# Minibinder variants against isoprenyl transferase

The target was a bacterial isoprenyl transferase.

Target sequence: MNKLNHLAIIMDGNGRWAKQKGMLRAFGHEKGANVVERVCRVCIQNNIPNLTLYAFSTENWSRPKNEVNFLINLFKKFLKEKEAIILKENIKFKAIGDIDIFDDELKEKILNLENLSKNNSKLNLALAVNYGSKNEIVRACRALLKENQDINEENINLHLDTYDMGDVDLLIRTGGEQRLSNFLLWQASYAELYFTKTLWPDFDSVELQNIMDNYKKIKRKFGGL

Starting binder sequence: DRVLRELLAAIAEAKRRGDPEDEDQAYSLGDNYLVLKRSGASDGEINAILDQVDVFLREFRAQ

Folding the sequences together gives this model.
Amino acid sequence: MNKLNHLAIIMDGNGRWAKQKGMLRAFGHEKGANVVERVCRVCIQNNIPNLTLYAFSTENWSRPKNEVNFLINLFKKFLKEKEAIILKENIKFKAIGDIDIFDDELKEKILNLENLSKNNSKLNLALAVNYGSKNEIVRACRALLKENQDINEENINLHLDTYDMGDVDLLIRTGGEQRLSNFLLWQASYAELYFTKTLWPDFDSVELQNIMDNYKKIKRKFGGL
Amino acid sequence: DRVLRELLAAIAEAKRRGDPEDEDQAYSLGDNYLVLKRSGASDGEINAILDQVDVFLREFRAQ
């Protein structure tokens, strides 16, 4: 049977969606935050235990100060608005990537939500907020050297930000581009890749369900069922 | 919202002038202002972005 244990999504298209409608980007990101909530519910309804979402790459934080402030303010807004529903829906939350770029207030909000949700069990949600796979692999290797442990595939797996979620089974990218953009390169080495032109604010539960159904069907067929 | 209307007007004028740098700046200020206002940011954060808007609009309108 073709289990879907770890779903990963690159959430692209918020800015373009807003631009196409003559709106500020903030509206696209607001709509996109609501899509995150709906995607989490679809995962819970389908008993998918692990979801990793690519919100902000390491490259995003190299942008001009105005853009970095915008991304920080978007993330603060997301945490403020979605904390209650994350806890209510029994979602275990963690931020992955290097959170040291954030001020102390934001780091404390992240750590608090992680702690409040640490025993939740319906869905493990990882939000990549200053993440790059190459950096993650380097961090894992450095940790192994510091611990005097061998650098091998098993030990690297145990030191990834997603070590408790398993390898990615299905990776979806919205927004029309067909590339991984330094997202989960190690974990997604055997993942099915699905690219859609749908912009993230328009991505709905029907499209997600269809993609997941096709994934399960394809793998079952190859597994002799 | 008067601040958003002024920034949207500046965006339209920057487009008419063919001034992509001012257009981008007006968009960025509008984005930050809107996110802060709709997230219930502190009075200090709101006043800081409003000061930046005022400086931008003053300089933009003097051109």

No experiment stands behind the structures or binding outcomes described here; all are computed predictions.

Variant 1. Changing glycine 30 to asparagine and glutamine 52 to methionine in the starting binder shifted predicted binding unfavorably. Binder Gly30, in helix 2, had only grazed target Leu24, and binder Gln52, in helix 3, had made no consistent contact. The variant could not be placed reliably on the target, so there were no new contacts to explain the loss or assign it to either replacement. The starting design was kept.

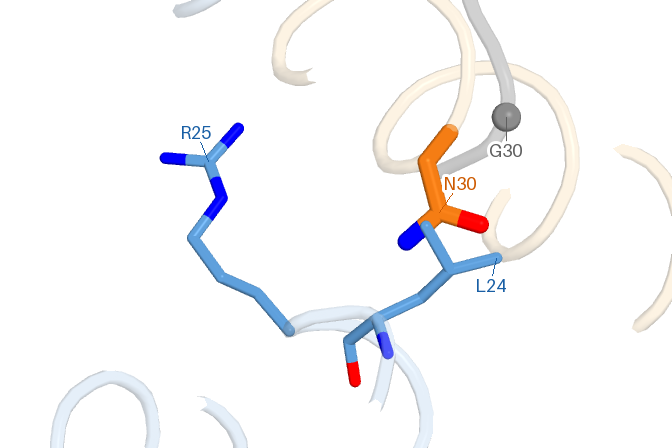
Glycine 30 to asparagine, overlaid on the earlier design's pose near target Leu24 and Arg25, with the old residue in gray, the new in orange and target residues in blue. Here and below, any dashes link polar atoms that lie close in one sampled model; the text goes by what most predictions agree on, which may be fewer bonds.

Variant 2. With aspartate 31 changed to leucine, the binder was predicted to bind less readily. Binder Asp31, in helix 2, had hydrogen-bonded to the backbone of target Arg25 and Ala26, formed a salt bridge with Arg25, and rested against Arg25 and Phe70. Leucine is similar in size but has no charge and no side-chain hydrogen-bond acceptor, which probably explains why no dependable binding arrangement emerged. Asp31 stayed.

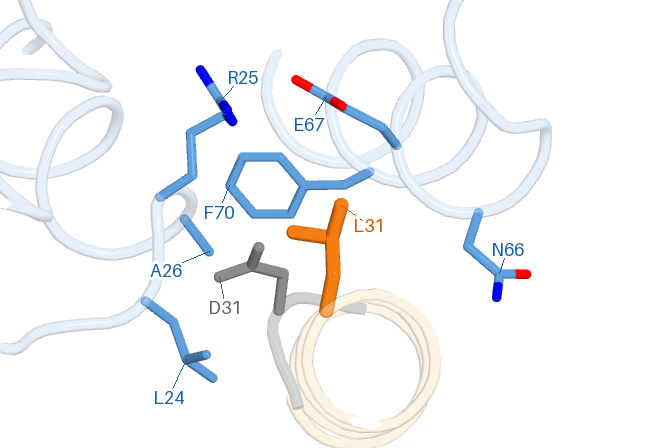
Aspartate 31 to leucine, shown with target Arg25, Ala26 and Phe70.

Variant 3. What leucine 8 to tyrosine and leucine 34 to tyrosine produced together was much tighter predicted binding. Binder Leu8, in helix 1, had lacked any lasting contact, whereas Tyr8 hydrogen-bonded to the backbone of target loop residue Leu24. In helix 2, binder Tyr34 preserved leucine's packing against target Ala26 and Phe27 and added a hydrogen bond to Glu30. Elsewhere, binder Arg38 gained contact with target Lys77, while binder Asn32 lost its hydrogen bonds to the backbone of target Asn66 and Phe70 and its packing against Phe70. The tyrosines plausibly helped by combining broad rings with longer reach, though their shares could not be separated here. Both were carried forward in the new best design so far.

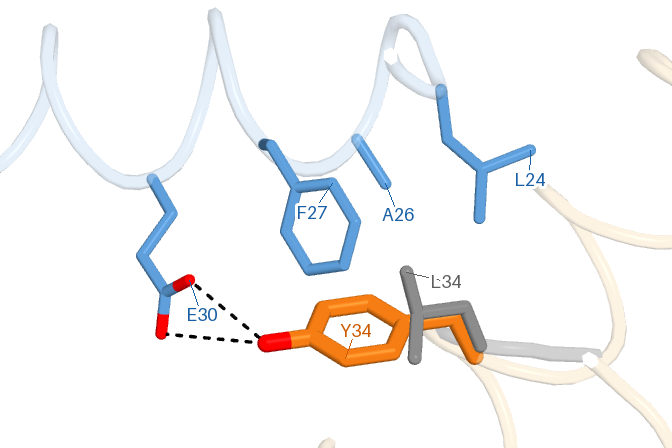
Leucine 34 to tyrosine, shown with target Ala26, Phe27 and Glu30.

Variant 4. Aspartate 31 to valine, placed in the best design so far, shifted modelled binding sharply for the worse. Valine's side chain could supply neither the aspartate's hydrogen bonds to the backbone of target Arg25 and Ala26 nor its salt bridge with Arg25, and no trustworthy complex was obtained. As with leucine, the missing carboxylate was the likely cause. The replacement was dropped.

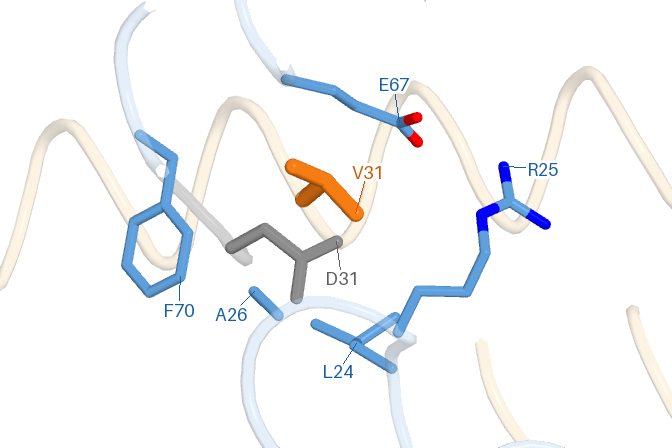
Aspartate 31 to valine, beside target Leu24, Arg25, Ala26 and Phe70.

Variant 5. Carrying valine 35 to phenylalanine and arginine 38 to isoleucine, both in helix 2, the binder was expected to bind far less readily. Binder Val35 had nestled against target Phe70, Asn73 and Leu74; Phe35 kept the first two but met Ala26 instead of Leu74. Binder Ile38 lay against target Lys77 as arginine had, and binder Ser28 lost a hydrogen bond to target Asn66. The ring may have been too bulky for valine's niche, but neither replacement was tested alone. Neither was kept.

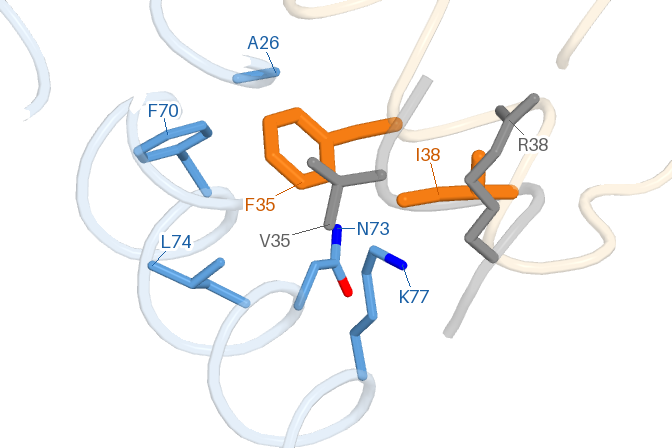
Valine 35 to phenylalanine and arginine 38 to isoleucine, with target Ala26, Phe70, Asn73, Leu74 and Lys77.

Variant 6. Serine 39 to isoleucine produced tighter predicted binding. At this helix 2 position, both side chains contacted target Asn73, Lys76 and Lys77. Isoleucine presumably offered more nonpolar surface to the hydrocarbon stems of the lysines. Next to it, binder Arg38 gained a salt bridge with target Glu30 and a backbone hydrogen bond to Lys80, although it also came near the positive charge of Lys77. This variant became the best design so far.

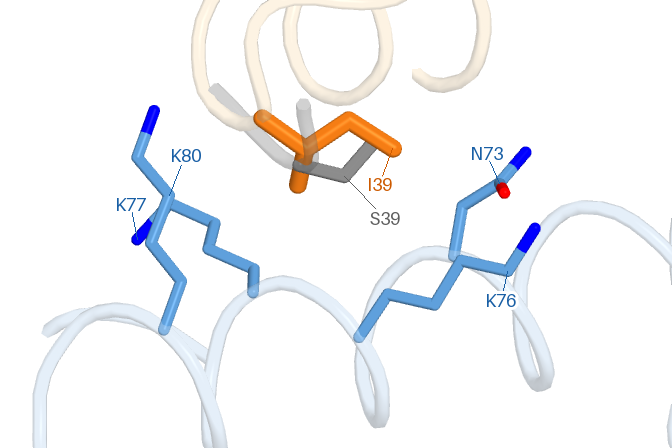
Serine 39 to isoleucine, with target Asn73, Lys76, Lys77 and Lys80.

Variant 7. Leucine 36 to phenylalanine and isoleucine 39 to valine, placed in the best design so far, caused a large unfavorable shift in computed binding. Binder Phe36, in helix 2, settled against target Asn73, which leucine had only brushed. Binder Val39 retained target Lys76 and Lys77 but no longer reached Asn73, and binder Tyr8 lost its packing against target Leu24. Reduced coverage at position 39 may have contributed, though the added ring could also have been responsible. Both replacements were discarded.

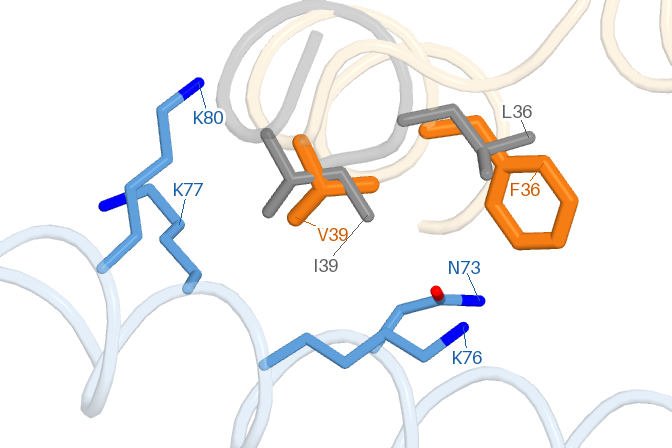
Leucine 36 to phenylalanine and isoleucine 39 to valine, near target Asn73, Lys76 and Lys77.

Variant 8. With tyrosine 8 changed to histidine, the binder was predicted to engage the target less readily. Binder Tyr8 had both leaned on target Leu24 and hydrogen-bonded to its backbone. His8 merely skimmed target Gly22 and Leu24, and binder Asp31 also lost its packing against that leucine. The smaller, more polar ring seemed less able to cover this loop. Tyr8 was retained.

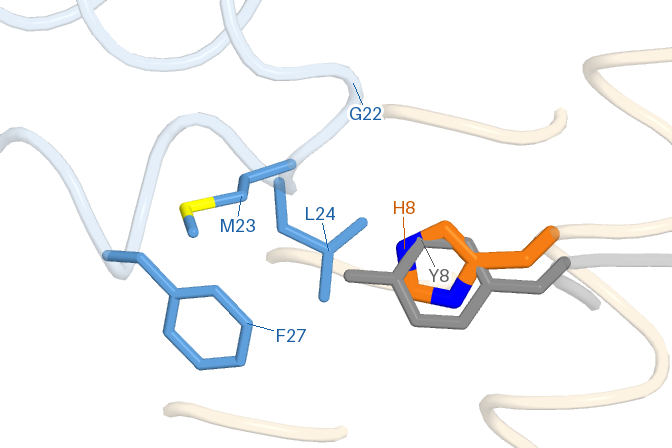
Tyrosine 8 to histidine, with target Gly22, Met23 and Leu24.

Variant 9. What arginine 38 to asparagine and isoleucine 39 to tyrosine produced was weaker modelled binding. Binder Arg38 had formed salt bridges with target Glu30 and Glu81 and lain along Lys77, whereas the shorter Asn38 scarcely reached Lys77 and Glu81. Binder Tyr39 kept target Lys76 and Lys77 and made a backbone hydrogen bond to Lys80, but gave up Asn73. Binder Tyr8 and Tyr34 also lost packing against target Leu24 and Glu30, respectively. The losses were too dispersed to attribute to one replacement, and neither was adopted.

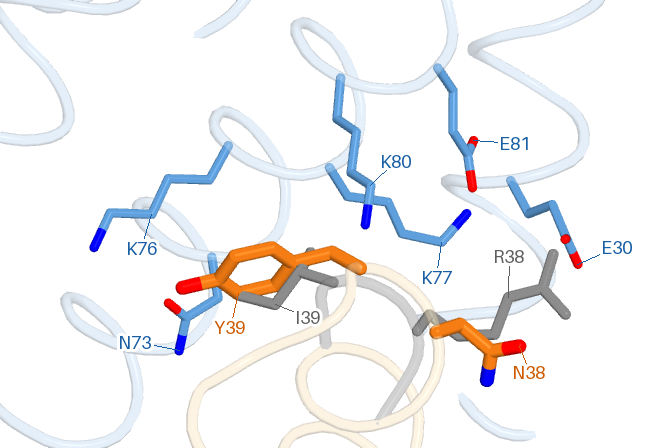
Arginine 38 to asparagine and isoleucine 39 to tyrosine, with target Glu30, Lys76, Lys77, Lys80 and Glu81.

Variant 10. Glycine 30 to alanine and tyrosine 34 to leucine, introduced into the best design so far, moved predicted binding unfavorably. Binder Ala30 made fuller contact with target Leu24 than glycine had. Binder Leu34 touched target Leu24 and Phe27, but lacked tyrosine's contacts with Ala26 and Glu30, including the hydrogen bond. Binder Tyr8 lost its bond to the target Leu24 backbone, binder Arg38 lost its salt bridge with target Glu81, and the backbone bond to target Lys80 passed from binder Arg38 to Ile39. The added packing apparently did not offset the lost polar contacts, and the pair was set aside.

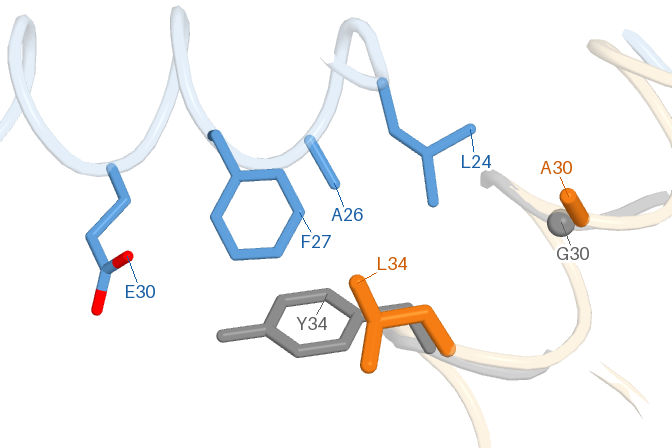
Glycine 30 to alanine and tyrosine 34 to leucine, with target Leu24, Ala26, Phe27 and Glu30.

Variant 11. After isoleucine 39 was changed to glutamate, the binder was expected to bind much less readily. Despite the nearby positive charges, binder Glu39 made only glancing contact with target Asn73, Lys76, Lys77 and Lys80, and formed no salt bridge. Binder Asp31 and Val35 lost packing against target Leu24 and Leu74, respectively, and binder Arg38 lost its backbone bond to target Lys80. This suggested that position 39 used the lysines as a packing surface more than as charge partners. Ile39 stayed.

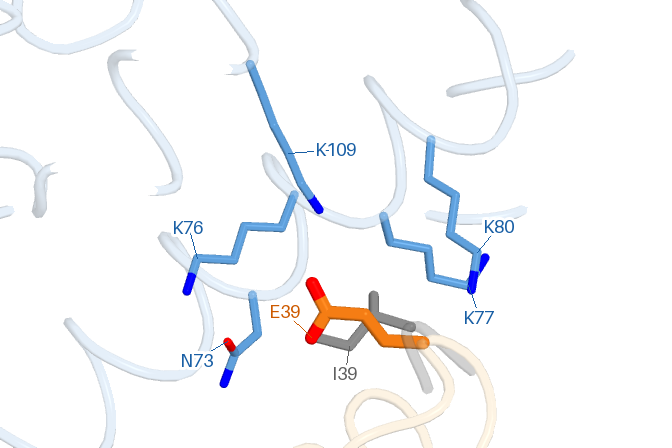
Isoleucine 39 to glutamate, among target Asn73, Lys76, Lys77 and Lys80.

Variant 12. Asparagine 32 to glycine together with tyrosine 34 to glutamine gave far weaker computed binding. Binder Asn32 had rested on target Phe70, and binder Tyr34 had covered target Ala26, Phe27 and Glu30. The variant's placement was too uncertain to read new contacts. Glycine could have loosened helix 2, and glutamine lacks tyrosine's flat ring, so either might have done harm. Neither was carried forward.

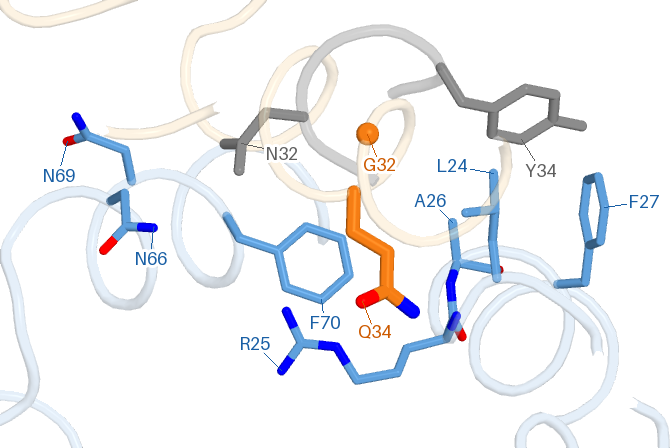
Asparagine 32 to glycine and tyrosine 34 to glutamine, overlaid on the earlier design's pose near target Ala26, Phe27, Asn66 and Phe70.

Variant 13. Aspartate 31 to tyrosine, placed in the best design so far, made predicted binding much less favorable. No reliable docking geometry was found. Although tyrosine can hydrogen-bond, its bulky, neutral side chain was presumably a poor substitute for a compact carboxylate beside target Arg25 and Ala26. Binder Asp31 was kept.

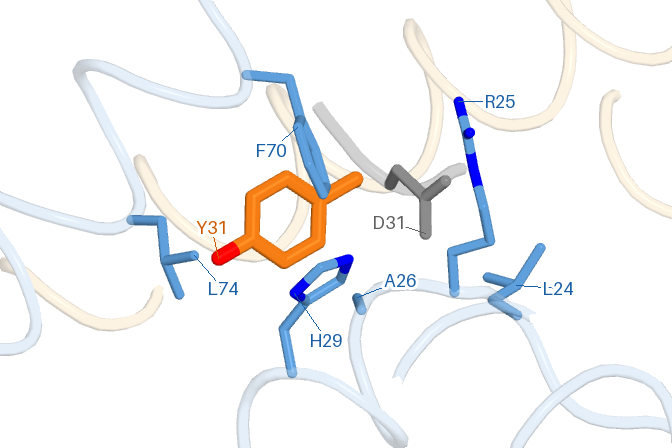
Aspartate 31 to tyrosine, with target Arg25, Ala26, His29 and Phe70.

Variant 14. Bearing aspartate 31 to leucine and asparagine 32 to valine, the binder was predicted to bind far less readily. The pair removed the polar attachment to target Arg25 and Ala26 and altered both residues' surfaces facing target Phe70. Again the complex was too uncertain to interpret. Leucine 31 alone had been unfavorable in the starting binder, but that different background left valine's contribution unresolved. Both were dropped.

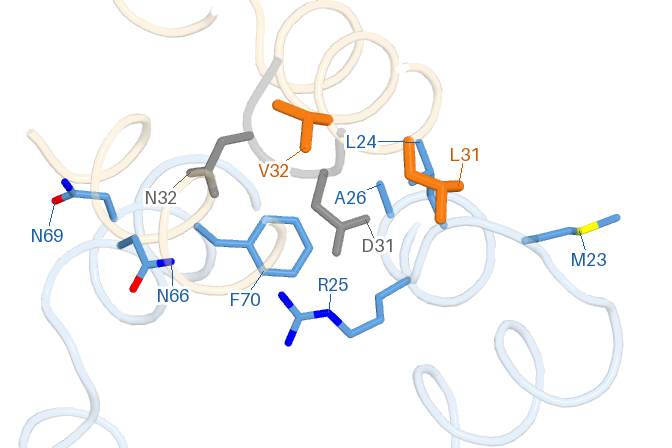
Aspartate 31 to leucine and asparagine 32 to valine, overlaid on the earlier design's pose near target Arg25, Ala26, Asn66 and Phe70.

Variant 15. What tyrosine 34 to arginine produced was much weaker predicted binding. Binder Arg34 still contacted target Ala26 and Phe27, and exchanged tyrosine's packing and hydrogen bond with Glu30 for a salt bridge. Binder Asp31 lost contact with target Leu24, and binder Arg38 lost its backbone bond to target Lys80. A flexible, charged chain probably fitted this partly nonpolar patch less well than a rigid ring, even with a charge partner available. Tyr34 remained.

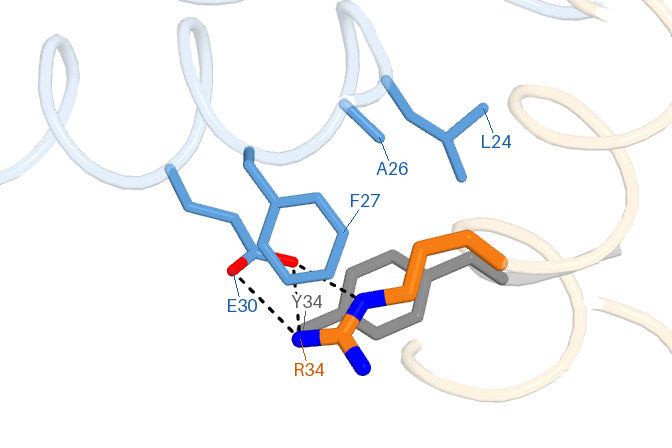
Tyrosine 34 to arginine, beside target Ala26, Phe27 and Glu30.

Variant 16. Tyrosine 8 to phenylalanine, placed in the best design so far, left modelled binding about where it was. Binder Phe8 gave up the hydrogen bond to the target Leu24 backbone but lay against both Met23 and Leu24. Taken with the histidine result, this suggested that a large, nonpolar ring mattered more than the hydroxyl. Tyr8 was kept.

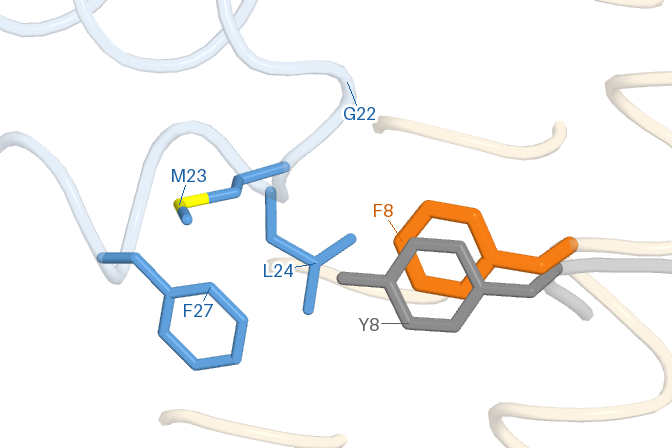
Tyrosine 8 to phenylalanine, with target Gly22, Met23, Leu24 and Phe27.

Variant 17. With leucine 36 changed to methionine, the binder was expected to bind about as before. Both side chains only brushed target Asn73, so exchanging similarly sized nonpolar residues at this peripheral position probably altered little. Binder Leu36 stayed.

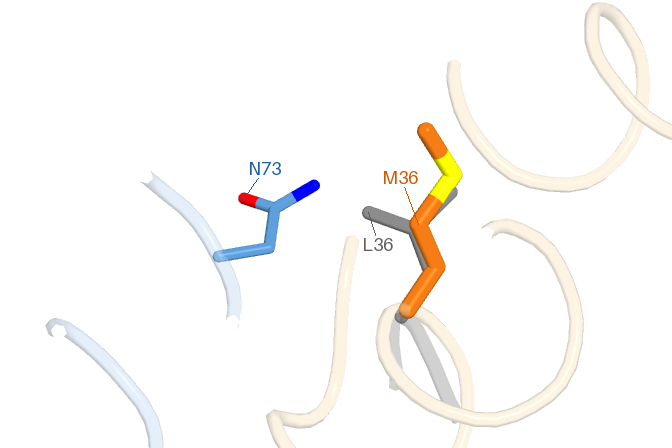
Leucine 36 to methionine, beside target Asn73.

Variant 18. Aspartate 24 to tryptophan and arginine 38 to glutamate produced tighter predicted binding. Binder Asp24, in helix 2, had made no persistent contact, whereas Trp24 lay against target Arg25 and Glu67. Binder Glu38 kept the packing against target Lys77 and the backbone bond to Lys80. Its reversed charge removed the like-charge pairing with Lys77, but replaced the salt bridges to target Glu30 and Glu81 with close approaches between negative groups. The new tryptophan surface may have outweighed this mixed exchange, although neither replacement was isolated. Both were carried forward.

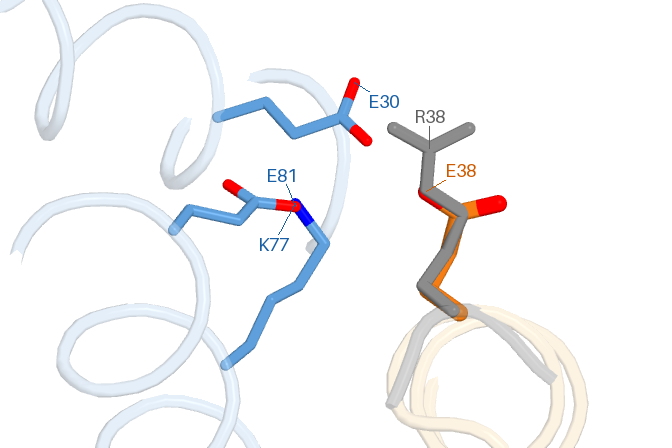
Arginine 38 to glutamate, with target Glu30, Lys77 and Glu81.

Variant 18 was the best design overall, with predicted binding far better than that of the start and a confidently modelled interface. It differed from the starting binder by Tyr8, Trp24, Tyr34, Glu38 and Ile39.

Final binder sequence: DRVLRELYAAIAEAKRRGDPEDEWQAYSLGDNYYVLKEIGASDGEINAILDQVDVFLREFRAQ

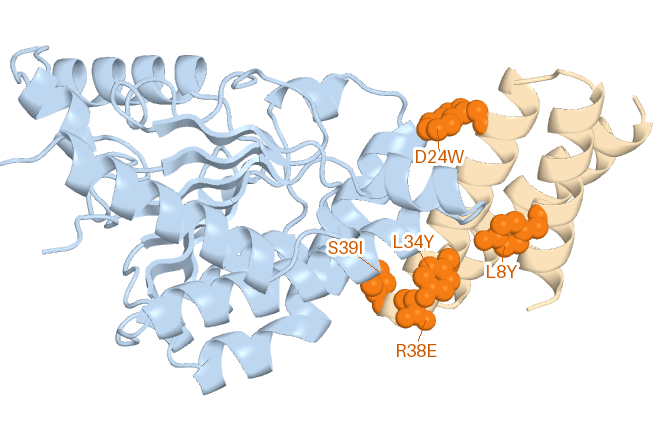
The whole final complex, with the target in pale blue, the binder in pale orange and side chains that differ from the start as orange spheres.

Against this target, the predictions favored an interface carried by binder helix 2. They favored aspartate at position 31, engaging the charge of target Arg25 and the backbone of Arg25 and Ala26, and tyrosine at position 34, covering target Ala26 and Phe27 while hydrogen-bonding to Glu30. Isoleucine was preferred at binder position 39, against target Asn73, Lys76 and Lys77. From helix 1, either tyrosine or phenylalanine at position 8 served against the target's Leu24 loop.

Support was less direct for binder Asn32 and the compact Val35 near target Phe70, and for binder Trp24 with Glu38, because these positions changed only in paired replacements. Binder position 36 accepted leucine or methionine. The predictions argued against nonpolar or aromatic residues at binder position 31, histidine at 8, arginine at 34 and glutamate at 39. In those last two cases, placing an opposite charge near a charged target residue did not make up for removing a well-packed side chain.